# Fitting an antibody to an ankyrin repeat-containing protein

A tryptophan, the only one in the sequence, sits in a helix at the site explored here. The target was an ankyrin repeat-containing protein from Desulfofustis, possibly just one domain of it, and the binder was an antibody Fv.

Target: MSGTGKTRERIKAKAWMVLNRIRQVDIQKALDFTHDTQVTETLRGIRNNRAVLQYLLDAGCPADYLHLPEDMKQPTERTAQ

Starting antibody: VH: EVQLQESGPSLVKPSQTLSLTCSVTGDSITNRLWSWIRKFPGNKLEYMGYILFGGFTKYHPSLKSRISITRDTSKNQYYLQLNSVTTEDTATYYCARKAGEYWGQGTSVTVSS VL: DIVLTQSPATLSVTPGDSVSLSCRASQSVFASVHWYQQKSHESPRLLIKYASTRNSGIPSRFSGSGSGTDFTLSINSVETEDFGMYFCQQNFMILKTFGGGTKLEIK

A model of the two together, with the target as the first chain:
């Protein structure tokens, strides 16, 4: 993984999806995305698409698998940068 | 505010099909994950299955041959169908958003001849 | 299936007592455990999510702890409205499972 978090691939989240038979296209359809790039790039760590991350949280993916950006962390988990 | 409400028969005869409706207000059923959960006499809870965004469903293995969860997005409703019921299916049935973030009021179903 | 074992099955207490309810998972579910309360004639309500985070509107006397296989719901100074059933639920797998419940009743 690259060292900044902006490009950290979400390998554990992808593994969790496989365990639960959740395909990336299922997320694309549920979020009504025209293209799969928002889902694919979020899972590769290139983006932090909040709708994709929230969807995985709602489905039961552990939060620490998602490398959540600060604006999605619970207030007590946020740190001043 | 999200609200869920179950509706359907309170009495079903053995071997028949149990059909329940969950009506949702305050959110779209095409978002999130929407579940059916039941509570047996004796306070045992069982997660029966769900319908996920895009219409994907997943069922508890013990129910897989008998259960169907479907939806009608134009009515913002999702449904439980349980075939070939027995007295062991007597329970209170709940619809819920996600794993139980919000629950409906529950509907009591008795399977009896 | 991931099995959740709750203990004790029944806990009899006087209002004002502090109590702890146990939930043990048959395999690691990390921190992916939720706690629900169900009072007589009511639907379950979510108390604690992800082992330790109180849901919105839940009084501070409720707290949760644990990770891996061992989880605890604590109620500091039980109030009369707290009597009822308490269930843990694992949320690591999309097909959730519940514990058998602990009944909290007045002594």
């Amino acid at each position: 993984m690259s060292g900044t978090g902006k490009t950290r691939e979400r390998i554990k989240a992808k593994a969790w999806m496989v365990l639960n038979r959740i395909r990336q296209v299922d997320i694309q359809k549920a979020l009504d995305f025209t293209h799969d790039t928002q889902v694919t790039e979020t899972l590769r760590g290139i983006r932090n698409n909040r709708a994709v991350l929230q969807y995985l949280l709602d489905a039961g993916c552990p939060a620490d698998y998602l490398h959540l950006p600060e604006d999605m962390k619970q207030p007590t988990e946020r740190t001043a940068q | 505010e999200v609200q869920l409400q179950e509706s359907g028969p309170s009495l079903v005869k053995p071997s028949q099909t149990l059909s329940l409706t969950c009506s949702v207000t305050g959110d779209s059923i095409t978002n999130r994950l929407w579940s059916w959960i039941r509570k047996f006499p004796g306070n045992k809870l069982e997660y029966m299955g769900y319908i996920l965004f895009g219409g994907f469903t997943k069922y508890h293995p013990s129910l897989k041959s008998r259960i169907s969860i479907t939806r009608d997005t134009s009515k913002n409703q999702y449904y439980l169908q349980l075939n070939s019921v027995t007295t062991e299916d007597t329970a209170t049935y709940y619809c819920a958003r996600k794993a139980g973030e919000y629950w409906g009021q529950g509907t009591s179903v008795t399977v009896s001849s | 299936d991931i099995v959740l074992t709750q203990s004790p099955a029944t806990l009899s207490v006087t209002p004002g007592d502090s109590v702890s309810l146990s939930c043990r998972a048959s395999q690691s579910v990390f921190a992916s455990v939720h706690w629900y309360q169900q009072k007589s004639h009511e639907s379950p309500r979510l108390l604690i999510k992800y082992a330790s985070t109180r849901n919105s509107g839940i009084p501070s006397r409720f707290s949760g702890s644990g990770s891996g296989t061992d989880f605890t719901l604590s109620i500091n100074s039980v109030e009369t409205e707290d009597f009822g059933m308490y269930f843990c639920q694992q949320n690591f797998m999309i097909l959730k499972t519940f514990g058998g419940g602990t009944k909290l009743e007045i002594k």

Every structure and binding effect here was predicted from modelled interfaces, and none was measured. A script chose the swaps, building each variant on the best design so far, the template. Numbering is sequential along each chain, with no antibody scheme, and residues without a heavy-chain or light-chain label belong to the target.

## The heavy-chain loops and the target's helices

The first variant combined heavy-chain L33->F in CDR-H1 with heavy-chain K98->L in CDR-H3. The starting antibody had no reliable placement, so the old residues had no known partners. The predicted result was a large gain in binding, and this became the template. The phenylalanine lay against helical Y55, D58 and A59, and the leucine against D58. Added hydrophobic surface probably helped seat the antibody, though neither swap was tested alone.

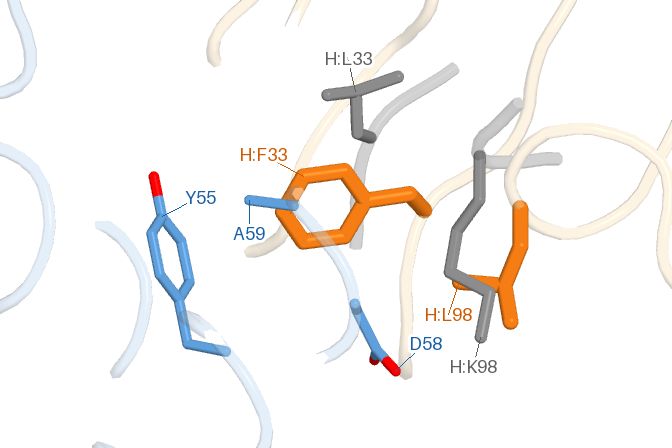
Heavy-chain L33->F and K98->L near Y55, D58 and A59, with old side chains gray, new ones orange and target residues blue. Throughout, dashed lines are the polar contacts of just the one model drawn; the text goes by what most predictions agree on, which may be fewer bonds.

Next came heavy-chain F53->N, replacing a CDR-H2 ring that rested on A30, L31 and Y55, and light-chain V33->L, at a CDR-L1 position with no lasting contact. Modelled binding held steady, and the template stayed. The asparagine only grazed A30 and L31, and the leucine made no regular contact, suggesting that the ring was dispensable at this stage.

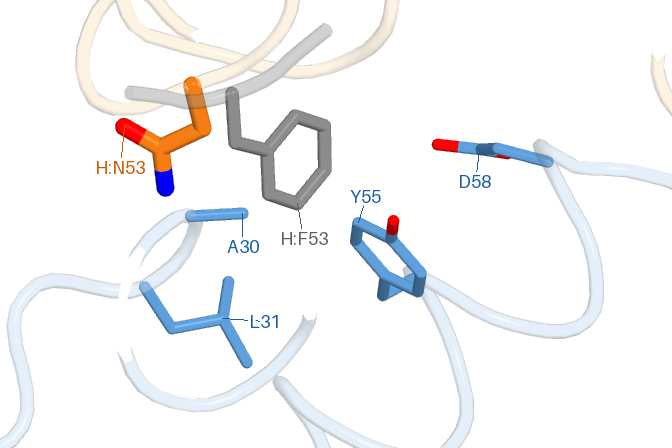
Heavy-chain F53->N beside A30, L31, Y55 and D58.

Heavy-chain F56->L, heavy-chain R97->K and light-chain S32->P followed. The CDR-H2 phenylalanine had covered K29 and A30, the arginine had no stable partner, and the serine brushed P62. These swaps left a far weaker predicted binder, with no dependable placement. Losing the flat ring may have mattered, as may stiffening CDR-L1 with proline.

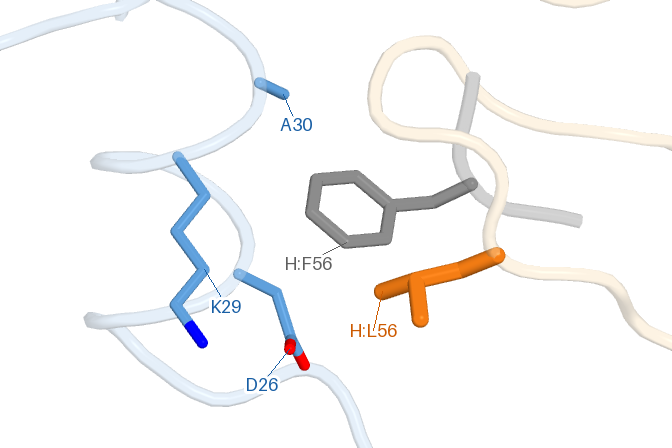
Heavy-chain F56->L near D26, K29 and A30.

Heavy-chain N31->D and A99->I altered CDR-H1 and CDR-H3 positions that stood clear of the target. The model estimated that the pair diminished binding. Neither new side chain engaged the target either, so the contacts offered no explanation.

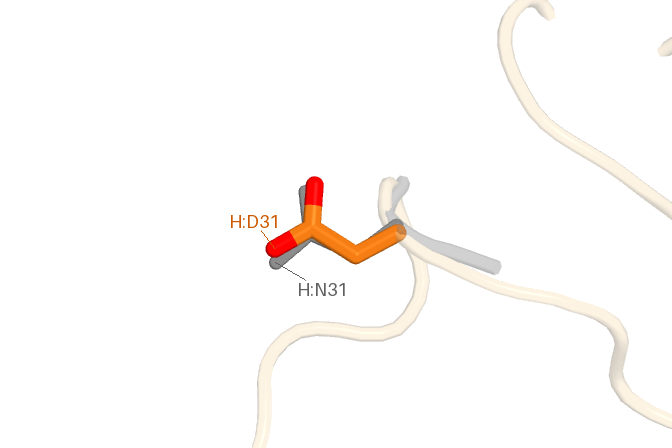
Heavy-chain N31->D, with no target residue close enough to draw.

Also in CDR-H1, heavy-chain D27->P changed a residue without steady contacts, while heavy-chain R32->K replaced an arginine that lay along D58 and formed a salt bridge with it. With both swaps, affinity was expected to fall. Lysine kept the salt bridge but lost the packing. Arginine's broad, flat tip may have offered more than charge, although the proline could also have disturbed the loop.

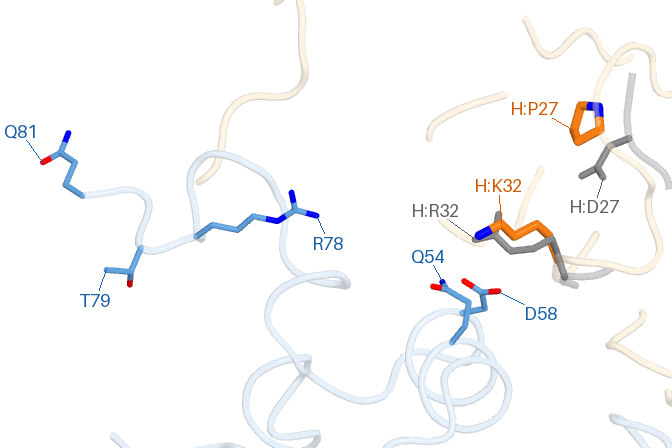
Heavy-chain R32->K and D27->P, with Q54, D58, R78, T79 and Q81.

## The light-chain loops and CDR-H2

Light-chain F30->H changed a CDR-L1 ring that skimmed Y65. It came with light-chain F92->T in CDR-L3, where the phenylalanine nestled against W16, L19 and P62 and its backbone hydrogen-bonded to W16. The changes sharply decreased predicted affinity, and the antibody could no longer be placed reliably. A small, polar threonine would plausibly leave that hydrophobic patch uncovered.

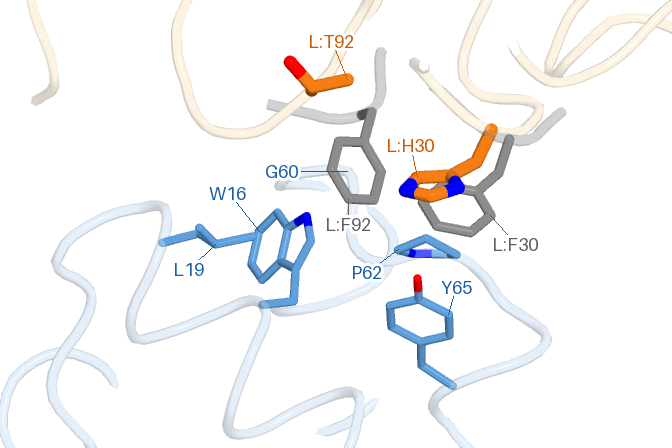
Light-chain F92->T and F30->H laid onto the template's pose, near W16, L19, G60, P62 and Y65.

Another variant joined heavy-chain L52->D with light-chain Y50->Q and K96->R. The leucine had leaned on Y55, the CDR-L2 tyrosine had grazed L57, and the CDR-L3 lysine had hydrogen-bonded to the A59 backbone. The computed result was a gain in binding, making this the template. The aspartate stayed against Y55 and added a hydrogen bond to it, while the arginine bonded to the backbone of both D58 and A59. The glutamine had no lasting contact, and light-chain I94 lost touch with I22. The added hydrogen bonds likely outweighed those losses.

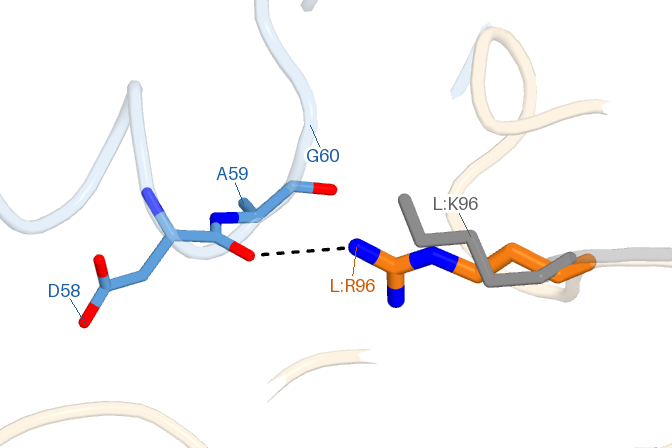
Light-chain K96->R beside D58, A59 and G60.

Heavy-chain F56->P, at the ring covering K29 and A30, was tried with light-chain N91->D, at a residue just within reach of G60. Binding dropped steeply in the model. The pose shifted and the proline made no steady contact, while the aspartate still skimmed G60. This again hinted that the ring helped position CDR-H2.

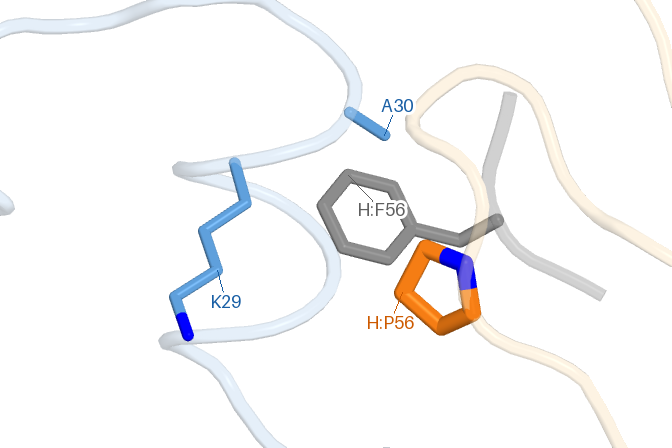
Heavy-chain P56, from the F56->P swap, near K29 and A30.

## Around D58, A30 and W16

Heavy-chain R32->K, F33->L and L98->D all changed residues resting on D58. The arginine also supplied the salt bridge, and the phenylalanine reached Y55 and A59. The trio left a weaker predicted binder. The leucine kept only D58, which the lysine and aspartate scarcely reached. Thinner packing, the missing salt bridge and a negative charge near D58 could each have contributed.

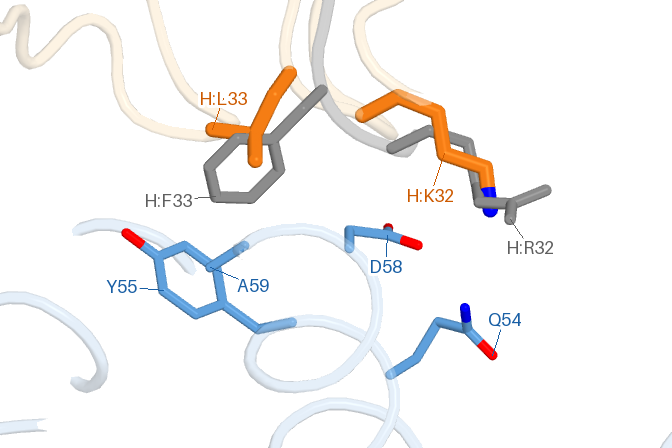
Heavy-chain F33->L and R32->K near Q54, Y55, D58 and A59.

Heavy-chain G54->D replaced a glycine whose backbone hydrogen-bonded to that of A30. Alongside it, light-chain F92->Y added a hydroxyl to the ring bordered by W16, L19, P62 and Y65. The model estimated that binding was greatly diminished, and it found no trustworthy placement. The close backbone approach may have left no room for a side chain, or the hydroxyl may have suited the hydrophobic patch poorly.

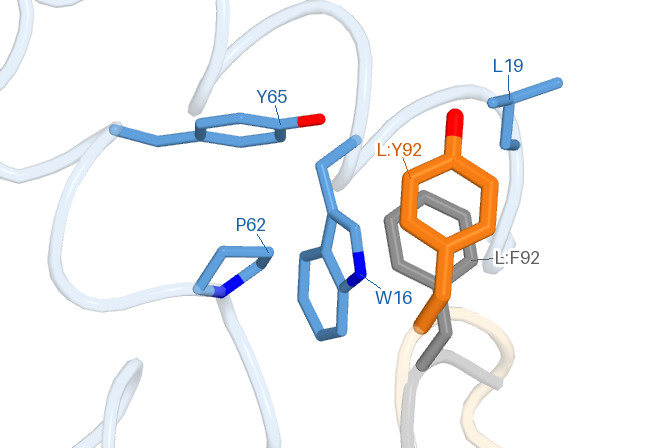
Light-chain F92->Y among W16, L19, P62 and Y65.

## The Y55 helix and its neighbors

Heavy-chain F33->I and D52->K changed the ring on Y55, D58 and A59 and the aspartate bonded to Y55. Light-chain F30->Y, at the edge of Y65, accompanied them. In this combination, affinity was expected to fall a long way. No convincing pose emerged, perhaps because both heavy-chain swaps disrupted the hold on Y55.

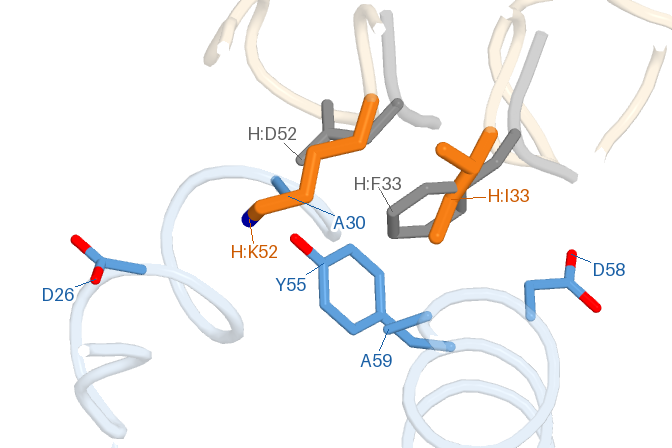
Heavy-chain D52->K and F33->I laid onto the template's pose, near D26, A30, Y55, D58 and A59.

The same two partners of Y55 were changed by heavy-chain F33->Y and D52->M. Predicted affinity decreased markedly. The tyrosine touched D58 and bonded to its backbone but lost Y55 and A59, while the methionine met Y55 without a hydrogen bond. Keeping an aromatic ring was apparently not enough in this pairing.

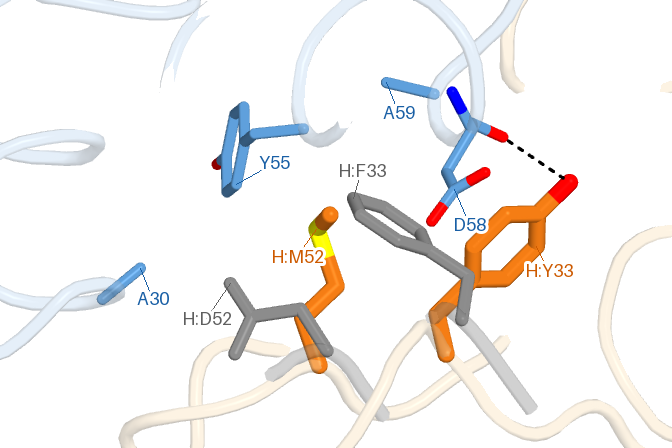
Heavy-chain F33->Y and D52->M near A30, Y55, D58 and A59.

Heavy-chain R32->F replaced the salt-bridging partner of D58, and heavy-chain F53->Y altered a ring now lying across L31, Q54, Y55 and D58. The computed result was a loss of binding relative to the template. The new phenylalanine still met D58, and the tyrosine hydrogen-bonded to it while keeping L31 and Y55. That bond probably could not make up for the lost charge pairing.

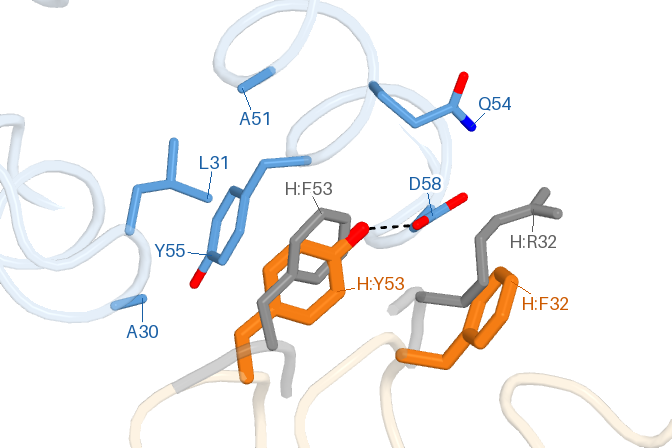
Heavy-chain F53->Y and R32->F, with A30, L31, A51, Q54, Y55 and D58.

Heavy-chain F33->S and F56->V were tried together, replacing the ring on Y55, D58 and A59 and the ring on K29 and A30. Modelled binding dropped heavily. The serine just brushed D58 and the valine had no stable contact, so both were likely too short to cover those surfaces.

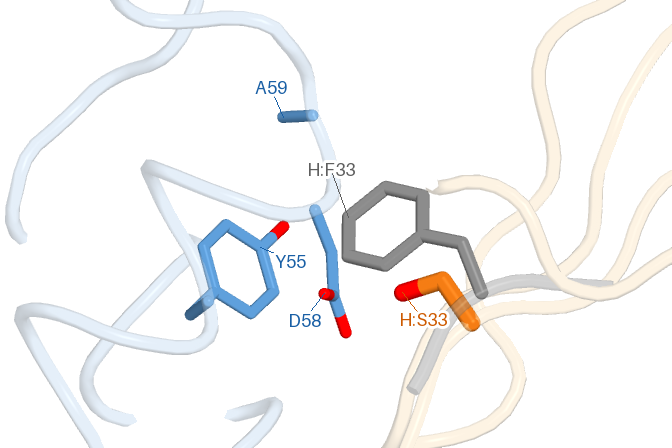
Heavy-chain F33->S beside Y55, D58 and A59.

## The light-chain edges at N20 and Y65

Light-chain F30->L changed the ring that skimmed Y65. Light-chain I94->W replaced a CDR-L3 residue that touched N20 and A59 and bonded to N20 through its backbone. The pair left a stronger predicted binder, which became the template. The leucine settled against P62 and Y65, while the tryptophan kept the packing and bond at N20 but lost A59. A closer leucine fit was a plausible cause, though the swaps were not separated.

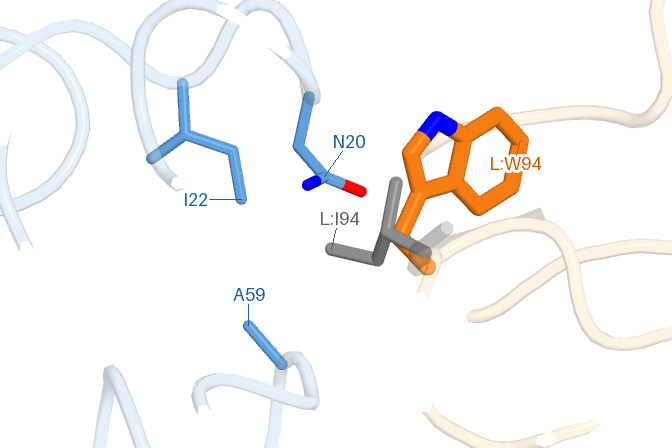
Light-chain I94->W near N20, I22 and A59.

## The whole interface

That variant was the best overall, with a confidently modelled interface and far better predicted binding than the start. It carried heavy-chain L33->F, L52->D and K98->L, and light-chain F30->L, Y50->Q, I94->W and K96->R.

Final antibody: VH: EVQLQESGPSLVKPSQTLSLTCSVTGDSITNRFWSWIRKFPGNKLEYMGYIDFGGFTKYHPSLKSRISITRDTSKNQYYLQLNSVTTEDTATYYCARLAGEYWGQGTSVTVSS VL: DIVLTQSPATLSVTPGDSVSLSCRASQSVLASVHWYQQKSHESPRLLIKQASTRNSGIPSRFSGSGSGTDFTLSINSVETEDFGMYFCQQNFMWLRTFGGGTKLEIK

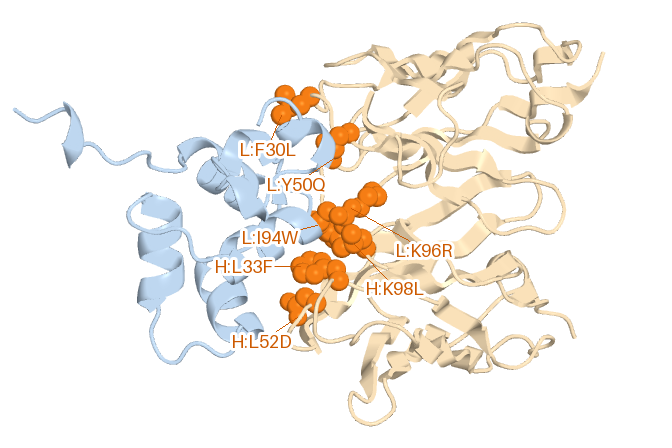
The final complex, with the target pale blue, the binder pale orange and side chains that differ from the start as orange spheres.

Because the swaps came in groups, the preferences at single positions remained inferences. Along the Y55, D58 and A59 helix, the predictions favored phenylalanine at heavy-chain 33, leucine at heavy-chain 98 and well-placed polar partners: heavy-chain R32 for the D58 charge, heavy-chain D52 for Y55 and light-chain R96 for the backbone. Near K29 and A30, they favored heavy-chain G54 and the ring of heavy-chain F56, while heavy-chain 53 appeared more forgiving.

Over W16, L19, P62 and Y65, they favored the nonpolar side chains of light-chain F92 and L30, with light-chain W94 against N20. They argued against replacing the phenylalanines at heavy-chain 33, heavy-chain 56 or light-chain 92, whether with smaller residues or, where tried, tyrosine. They also disfavored giving up heavy-chain R32, adding a side chain at heavy-chain 54, or placing an acid at heavy-chain 98 beside the target's D58.